# Design review: a minibinder for ribonuclease Sa

Target, bacterial guanyl-specific ribonuclease Sa: MAPSASSTKPAAADGTCDLSGLPPEADKTVELIQAGGPFPYPRNDGVVFGNYEGRLPKHERGYYHEYTVPTPGSKHRGKRRIVTGGAPQNDPPEYYYTGDHYESFCLIGGM

Starting binder, 90 residues: MSKKKKNKKYRKKLMKLLIELMEVAKALGITWLYEVLEKMYKFLEKHPNKIEILKDEAEDLFRYADDKYSEDNKKAYKLAKRFNKIEKKQ

The predicted pose of the binder on its target:
């Protein structure tokens, strides 16, 4: 019997991270979230994150929102994101970081 | 064009696109995407007059899939091209 994200705790519950250990662009992204913008990618930043692959705890649509963490030197948005969970959107109880394009997340501690 | 006429035309376009994207997701083996698209399609079949409930959800899904598969997965190039074309037409 193997645990799975669909029937047991999500992987994010076992992975926490410290904001100071993340790329410095993550710190700026948190700052912008709390200020309500303006965001560097307005078509993508602040939009609903659907959690379609179930890597975060299950919630109704609108609980999660996502934001780009810019990758220096990249012409593209890269693979780094912060996903917020809960309300209010500009001061949420949960911040998650992914550096691998949503394949894994860590819960940012001390927020 | 009236709001109901615009929604009817948009629903028809969306349902055709959902079928096309389901075929691509199946061919690429992207199971989670096929399943989400299938749920949306079946919802619209059953509730043809409730397109407005799904408009934002569909846009969020298309944006997420375009982002995830456009940069590093040549198999998803067709998806990314279709998503970009939809965004420009809207």
């Amino acid at each position: 019997m193997a645990p799975s994200a669909s029937s047991t705790k999500p992987a994010a519950a076992d992975g926490t991270c410290d904001l100071s250990g993340l790329p410095p662009e993550a710190d700026k992204t948190v700052e912008l979230i709390q200020a309500g913008g303006p965001f560097p990618y307005p078509r993508n930043d602040g939009v609903v994150f659907g959690n379609y692959e179930g890597r975060l705890p299950k919630h109704e649509r609108g609980y999660y929102h996502e934001y780009t963490v810019p990758t220096p030197g990249s012409k593209h948005r890269g693979k780094r994101r912060i996903v917020t969970g809960g309300a209010p959107q500009n001061d949420p109880p949960e911040y998650y970081y992914t550096g691998d394009h949503y394949e894994s997340f860590c819960l940012i501690g001390g927020m | 064009m009236s709001k109901k006429k615009k929604n009817k035309k948009y629903r028809k376009k969306l349902m055709k696109l959902l079928i096309e994207l389901m075929e691509v997701a199946k061919a690429l083996g992207i199971t989670w995407l096929y399943e989400v698209l299938e749920k949306m399609y079946k919802f619209l079949e059953k509730h043809p007059n409730k397109i407005e409930i799904l408009k934002d959800e569909a846009e969020d899904l298309f944006r997420y899939a375009d982002d995830k598969y456009s940069e590093d997965n040549k198999k998803a190039y067709k998806l990314a091209k279709r998503f970009n074309k939809i965004e420009k037409k809207q």

The site consists mostly of loops. The target offers aromatic rings (Phe49, Tyr52, His101, Tyr102), positive charges (Arg43, Arg61, Arg77, Arg81) and acids (Glu53, Glu66, Glu103). The starting binder meets them mainly with helix 3, supported by helix 2.

All structures and outcomes here come from computation rather than experiment. Each step is compared with the parent sequence, the best design up to that point.

## D60Y, L61V and K68H

With D60Y, L61V and K68H in helix 3, the design ranks far lower. In the parent, Asp60 forms a salt bridge with target Arg61, Leu61 lies against target Tyr52, and Lys68 pairs with target Glu53 and Glu103. The variant has no reliable binding geometry. Lost charge pairing is a plausible cause, though no replacement is isolated. The parent stays.

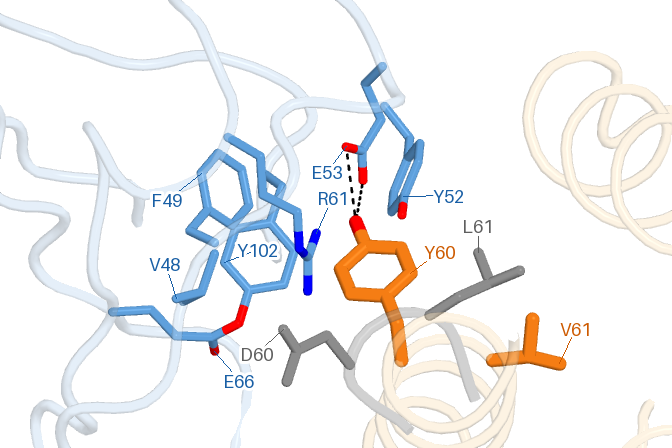
D60Y and L61V near target Tyr52 and Arg61, with old side chains gray, new ones orange and target residues blue. Only one of the repeated predictions is pictured each time, with dashes for its possible hydrogen bonds; the text follows the consensus of the predictions, so the two can differ.

## W32T and S70G

W32T in helix 2 and S70G in helix 3 together come out ahead in the prediction. Trp32 touches target Tyr52 and Glu53 and hydrogen-bonds to the latter, while Thr32 keeps only the Glu53 packing. Position 70 makes no lasting contact either way. Binder Ile30 now reaches target Glu53, and binder Lys68 settles against target His101 and Tyr102, so removing bulk may let neighbours fit closer. Both replacements are carried forward.

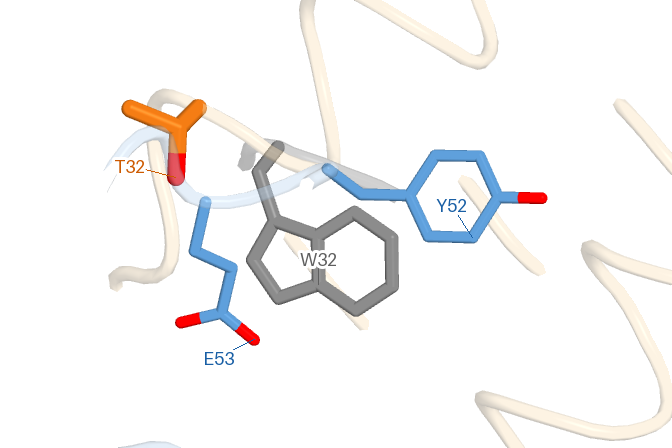
W32T beside target Tyr52 and Glu53.

## Y64M

Y64M in helix 3 is predicted to be strongly deleterious. Tyr64 nestles among target Phe49, Tyr52, Glu53 and Tyr102 and hydrogen-bonds to Glu53. With methionine, the binder cannot be placed with confidence, suggesting that this aromatic patch needs the ring, its hydroxyl or both. Tyr64 stays.

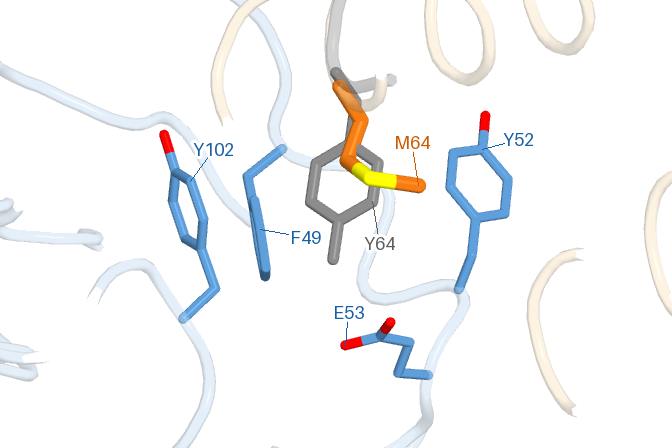
Y64M among target Phe49, Tyr52, Glu53 and Tyr102.

## D60E, L61Y and D67E

The helix 3 combination D60E, L61Y and D67E ranks far lower. Glu60 keeps the salt bridge to target Arg61, and Tyr61 still touches target Tyr52 but loses the backbone hydrogen bond. Like Asp67, Glu67 pairs with target Arg77 and Arg81, yet it no longer hydrogen-bonds to target His101. With charges preserved, the larger side chains probably disturb the fit. None is kept.

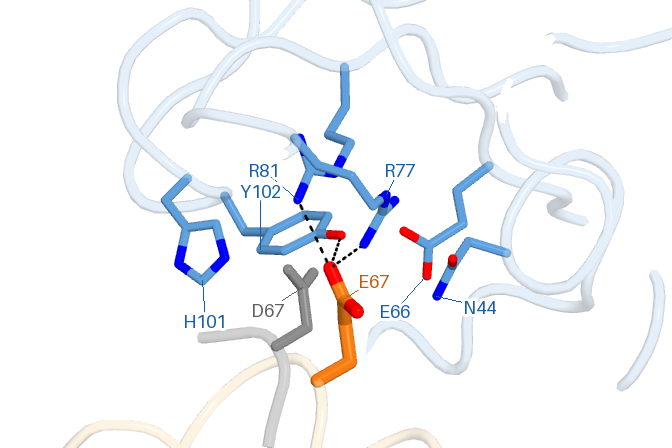
D67E near target Arg77, Arg81, His101 and Tyr102.

## T32D, V36M and E57W

T32D and V36M in helix 2, with E57W in helix 3, are predicted to destabilize the complex greatly. The parent's Thr32, Val36 and Glu57 rest against target Glu53, Tyr52 and Arg61, respectively. The variant yields no trustworthy arrangement, so repulsion between Asp32 and target Glu53, or crowding by the larger residues, is conjecture. The parent is retained.

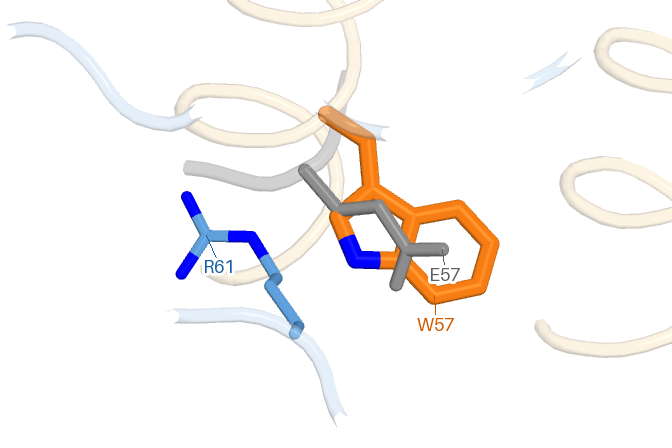
E57W beside target Arg61, with the variant overlaid on the earlier design's pose.

## D60E and D67E

D60E and D67E, now without L61Y, come out far behind in the prediction. Both longer acids keep their salt bridges, and Glu60 adds contact with target Val48. However, Glu67 loses aspartate's side-chain hydrogen bonds to target His101 and Tyr102, and binder Leu61 loses its backbone hydrogen bond with target Tyr52. Length appears to matter at one or both positions. The aspartates stay.

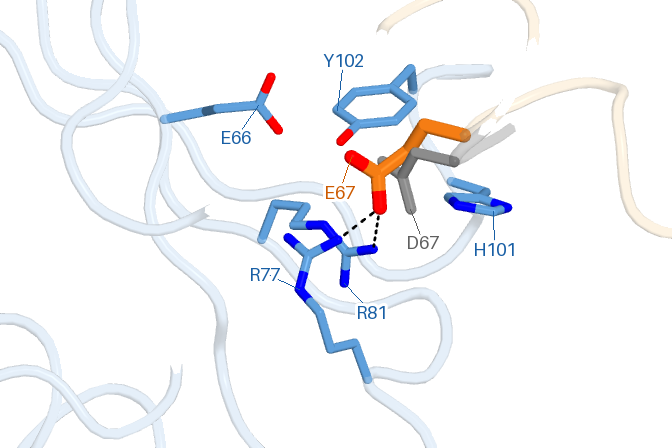
D67E with target Glu66, Arg77, Arg81, His101 and Tyr102.

## T32A

T32A is predicted to be neutral. Alanine touches target Glu53 as threonine does, which suggests that the hydroxyl adds little and a small side chain suffices. The parent sequence keeps Thr32.

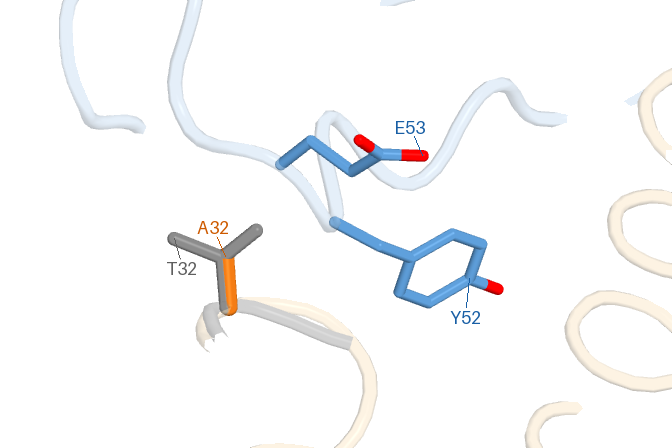
T32A beside target Tyr52 and Glu53.

## I30E and D60E

Combining I30E in a binder loop with D60E ranks lower. Ile30 rests on target Glu53, whereas Glu30 brings a like charge close to target Glu53 and Glu103. Glu60 keeps its salt bridge and gains a hydrogen bond to target Tyr52, but binder Tyr64 loses its packing against that ring. Repulsion, altered packing or both may be responsible. Neither replacement is kept.

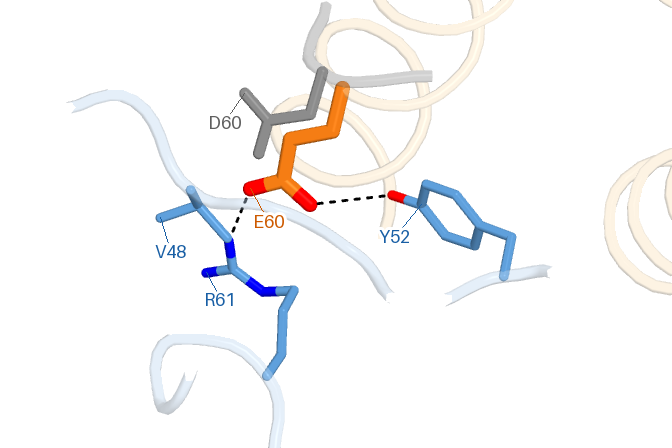
D60E near target Val48, Tyr52 and Arg61.

## D60G and Y64I

D60G with Y64I is predicted to be highly deleterious. Glycine cannot form Asp60's salt bridge with target Arg61, and isoleucine lacks the ring and hydroxyl that Tyr64 presents to the target's aromatic patch. No dependable complex emerges, echoing Y64M, although glycine could also weaken helix 3. The parent stands.

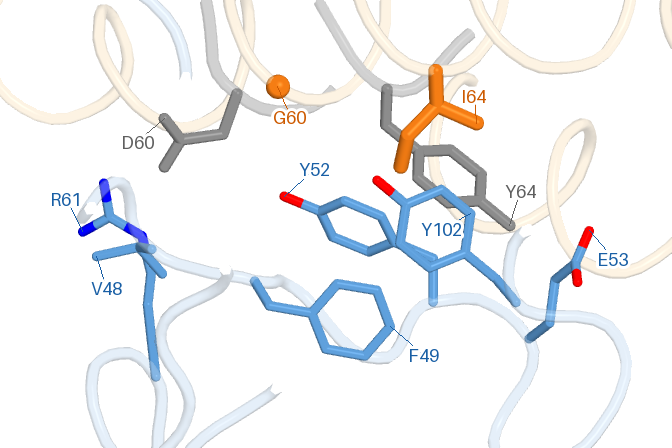
Y64I and D60G near target Phe49, Tyr52, Arg61 and Tyr102.

## D56S, E57Y and D60S

The design carrying D56S, E57Y and D60S in helix 3 ranks lower. These positions all face target Arg61. Ser56 makes a backbone hydrogen bond where Asp56 only grazes it, Tyr57 packs as Glu57 does, and Ser60 trades the salt bridge for a hydrogen bond. The arginine probably prefers acidic neighbours, and the parent keeps them.

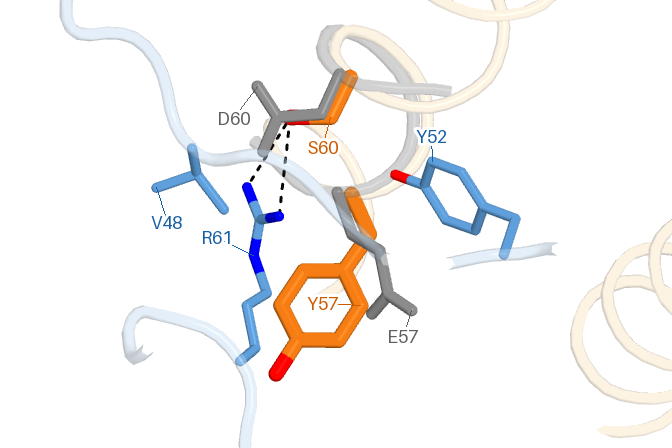
D60S and E57Y near target Val48, Tyr52 and Arg61.

## L33E

L33E in helix 2 is predicted to destabilize the complex severely. Leu33 only brushes target Tyr52, but Glu33 sits near target Glu53, and binder Ile30 and Lys68 lose packing contacts. Charge repulsion is a likely explanation, so even a lightly engaged position can be sensitive. Leu33 stays.

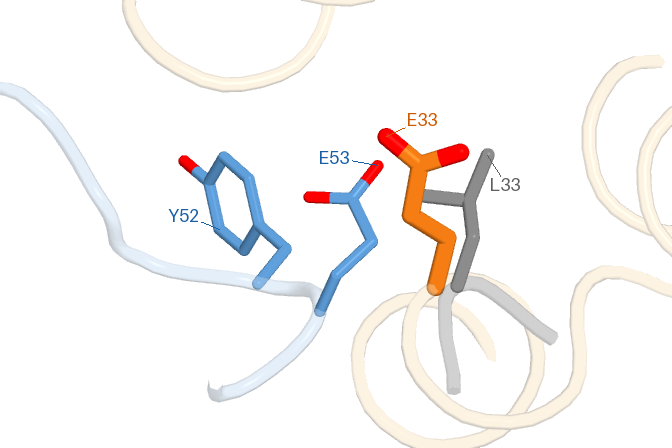
L33E beside target Tyr52 and Glu53.

## R63F and K68Y

R63F and K68Y in helix 3 come out far behind in the prediction. Arg63 leans on target Val47, while Lys68 bridges target Glu53 and Glu103. The variant's placement is uncertain. As with K68H, removing the positive charge may be costly, but neither lysine replacement is tested alone. The parent is unchanged.

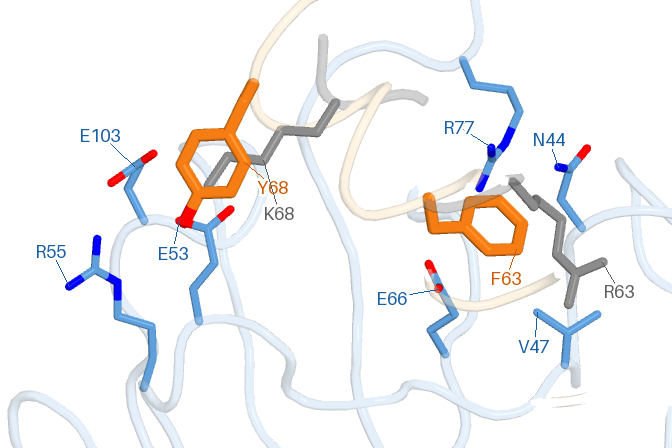
K68Y and R63F near target Val47, Glu53 and Glu103, with the variant overlaid on the earlier design's pose.

## T32Y, R63M and Y64M

Together, T32Y, R63M and Y64M rank far lower. The parent residues contact target Glu53, Val47 and the aromatic patch, respectively, and the variant finds no convincing binding mode. Y64M alone has a similar effect, so this step says little about the other replacements. All are dropped.

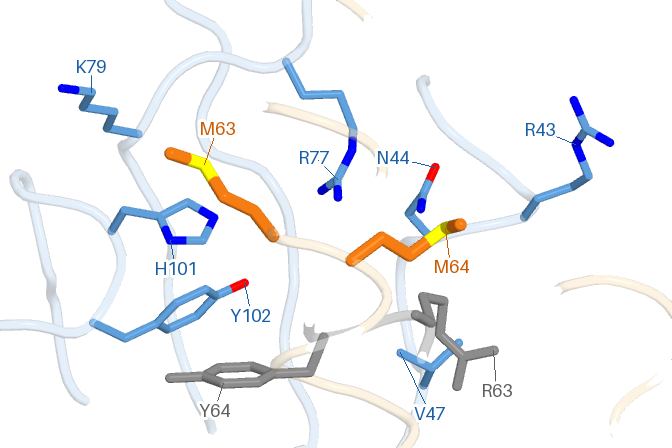
Y64M and R63M near target Val47, His101 and Tyr102.

## V36N

V36N in helix 2 is predicted to be beneficial. Valine packs against target Tyr52, whereas asparagine hydrogen-bonds to that residue's backbone. The amide may satisfy a polar group on the target loop that valine cannot. Asn36 joins the parent sequence.

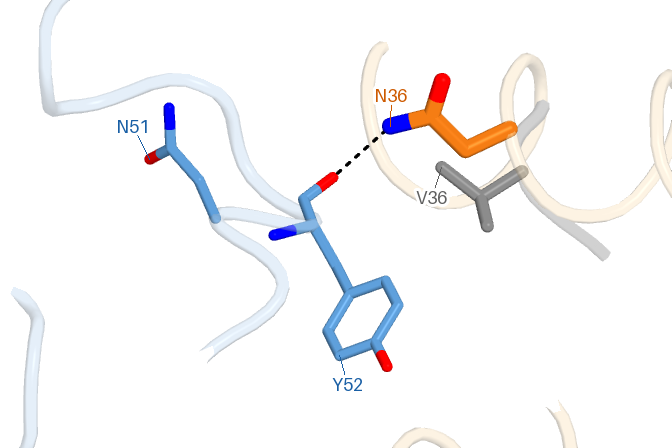
V36N beside target Asn51 and Tyr52.

## D56L, D67Q and Y69H

With D56L, D67Q and Y69H in helix 3, the design ranks far lower. In the parent, Asp56 has a backbone hydrogen bond with target Arg61, Asp67 pairs with target Arg77 and Arg81, and Tyr69 hydrogen-bonds to target Glu53. The variant cannot be positioned reliably. Neutralizing Asp67 is a plausible cause, though not an isolated one. The parent stays.

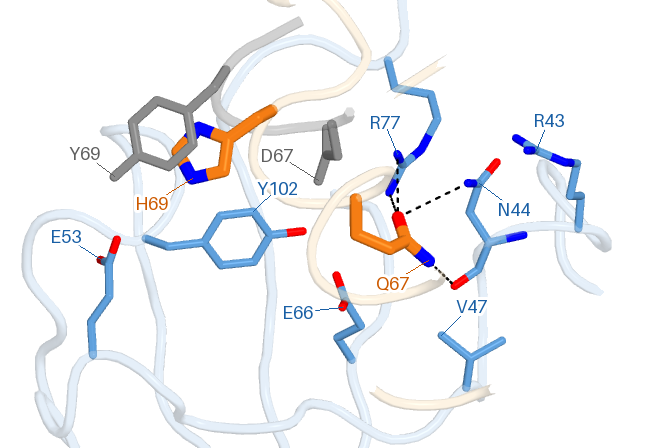
D67Q and Y69H near target Glu53, Arg77 and Tyr102.

## I30L, I51V and Y77K

I30L in the loop, I51V in helix 3 and Y77K in helix 4 together rank higher. Leu30 touches target Glu53 more lightly than Ile30 does, and binder positions 51 and 77 have no persistent target contact before or after. The contacts do not explain the gain. All are carried forward.

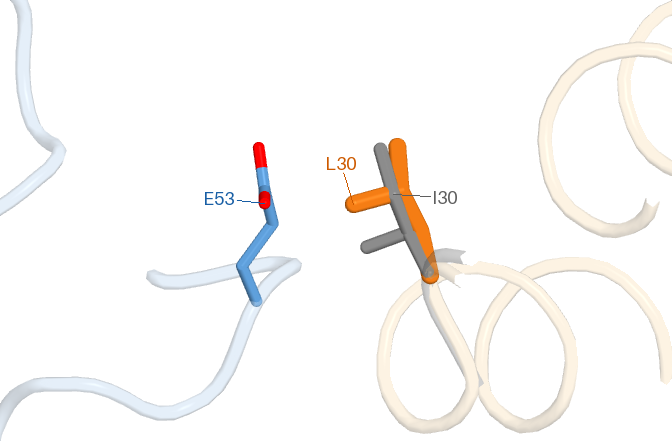
I30L beside target Glu53.

## The resulting design

The best design carries I30L, W32T, V36N, I51V, S70G and Y77K. It ranks far higher than the start, and its interface is predicted with confidence.

Final sequence: MSKKKKNKKYRKKLMKLLIELMEVAKALGLTTLYENLEKMYKFLEKHPNKVEILKDEAEDLFRYADDKYGEDNKKAKKLAKRFNKIEKKQ

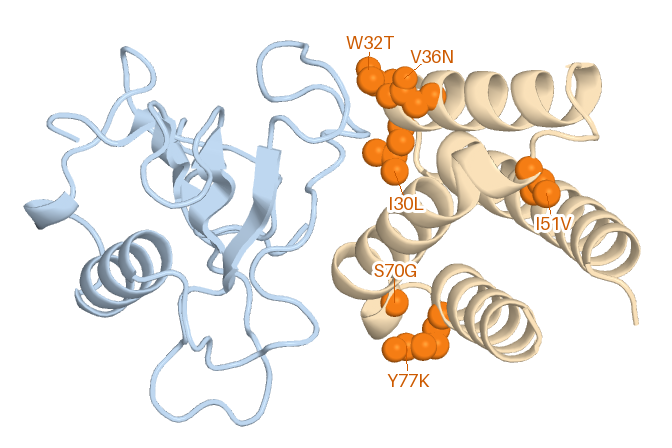
The final complex, with the target pale blue, the binder pale orange and side chains that differ from the start as orange spheres.

## What this target wants from a binder

The predictions favor a helix 3 with tyrosine at position 64, set among target Phe49, Tyr52 and Tyr102 and bonded to target Glu53. Around it they favor matched charges: binder Asp60 for target Arg61, binder Asp67 for target Arg77 and Arg81, and binder Lys68 for target Glu53 and Glu103. Support for these charges, and for binder Leu61 against target Tyr52, comes from combined replacements only.

On helix 2, the predictions favor a small residue at 32, leucine over glutamate at 33, and asparagine at 36 to bond with the backbone of target Tyr52. They argue against adding acids near target Glu53, making binder Tyr64 aliphatic, removing the paired charges, or lengthening binder Asp60 and Asp67 together.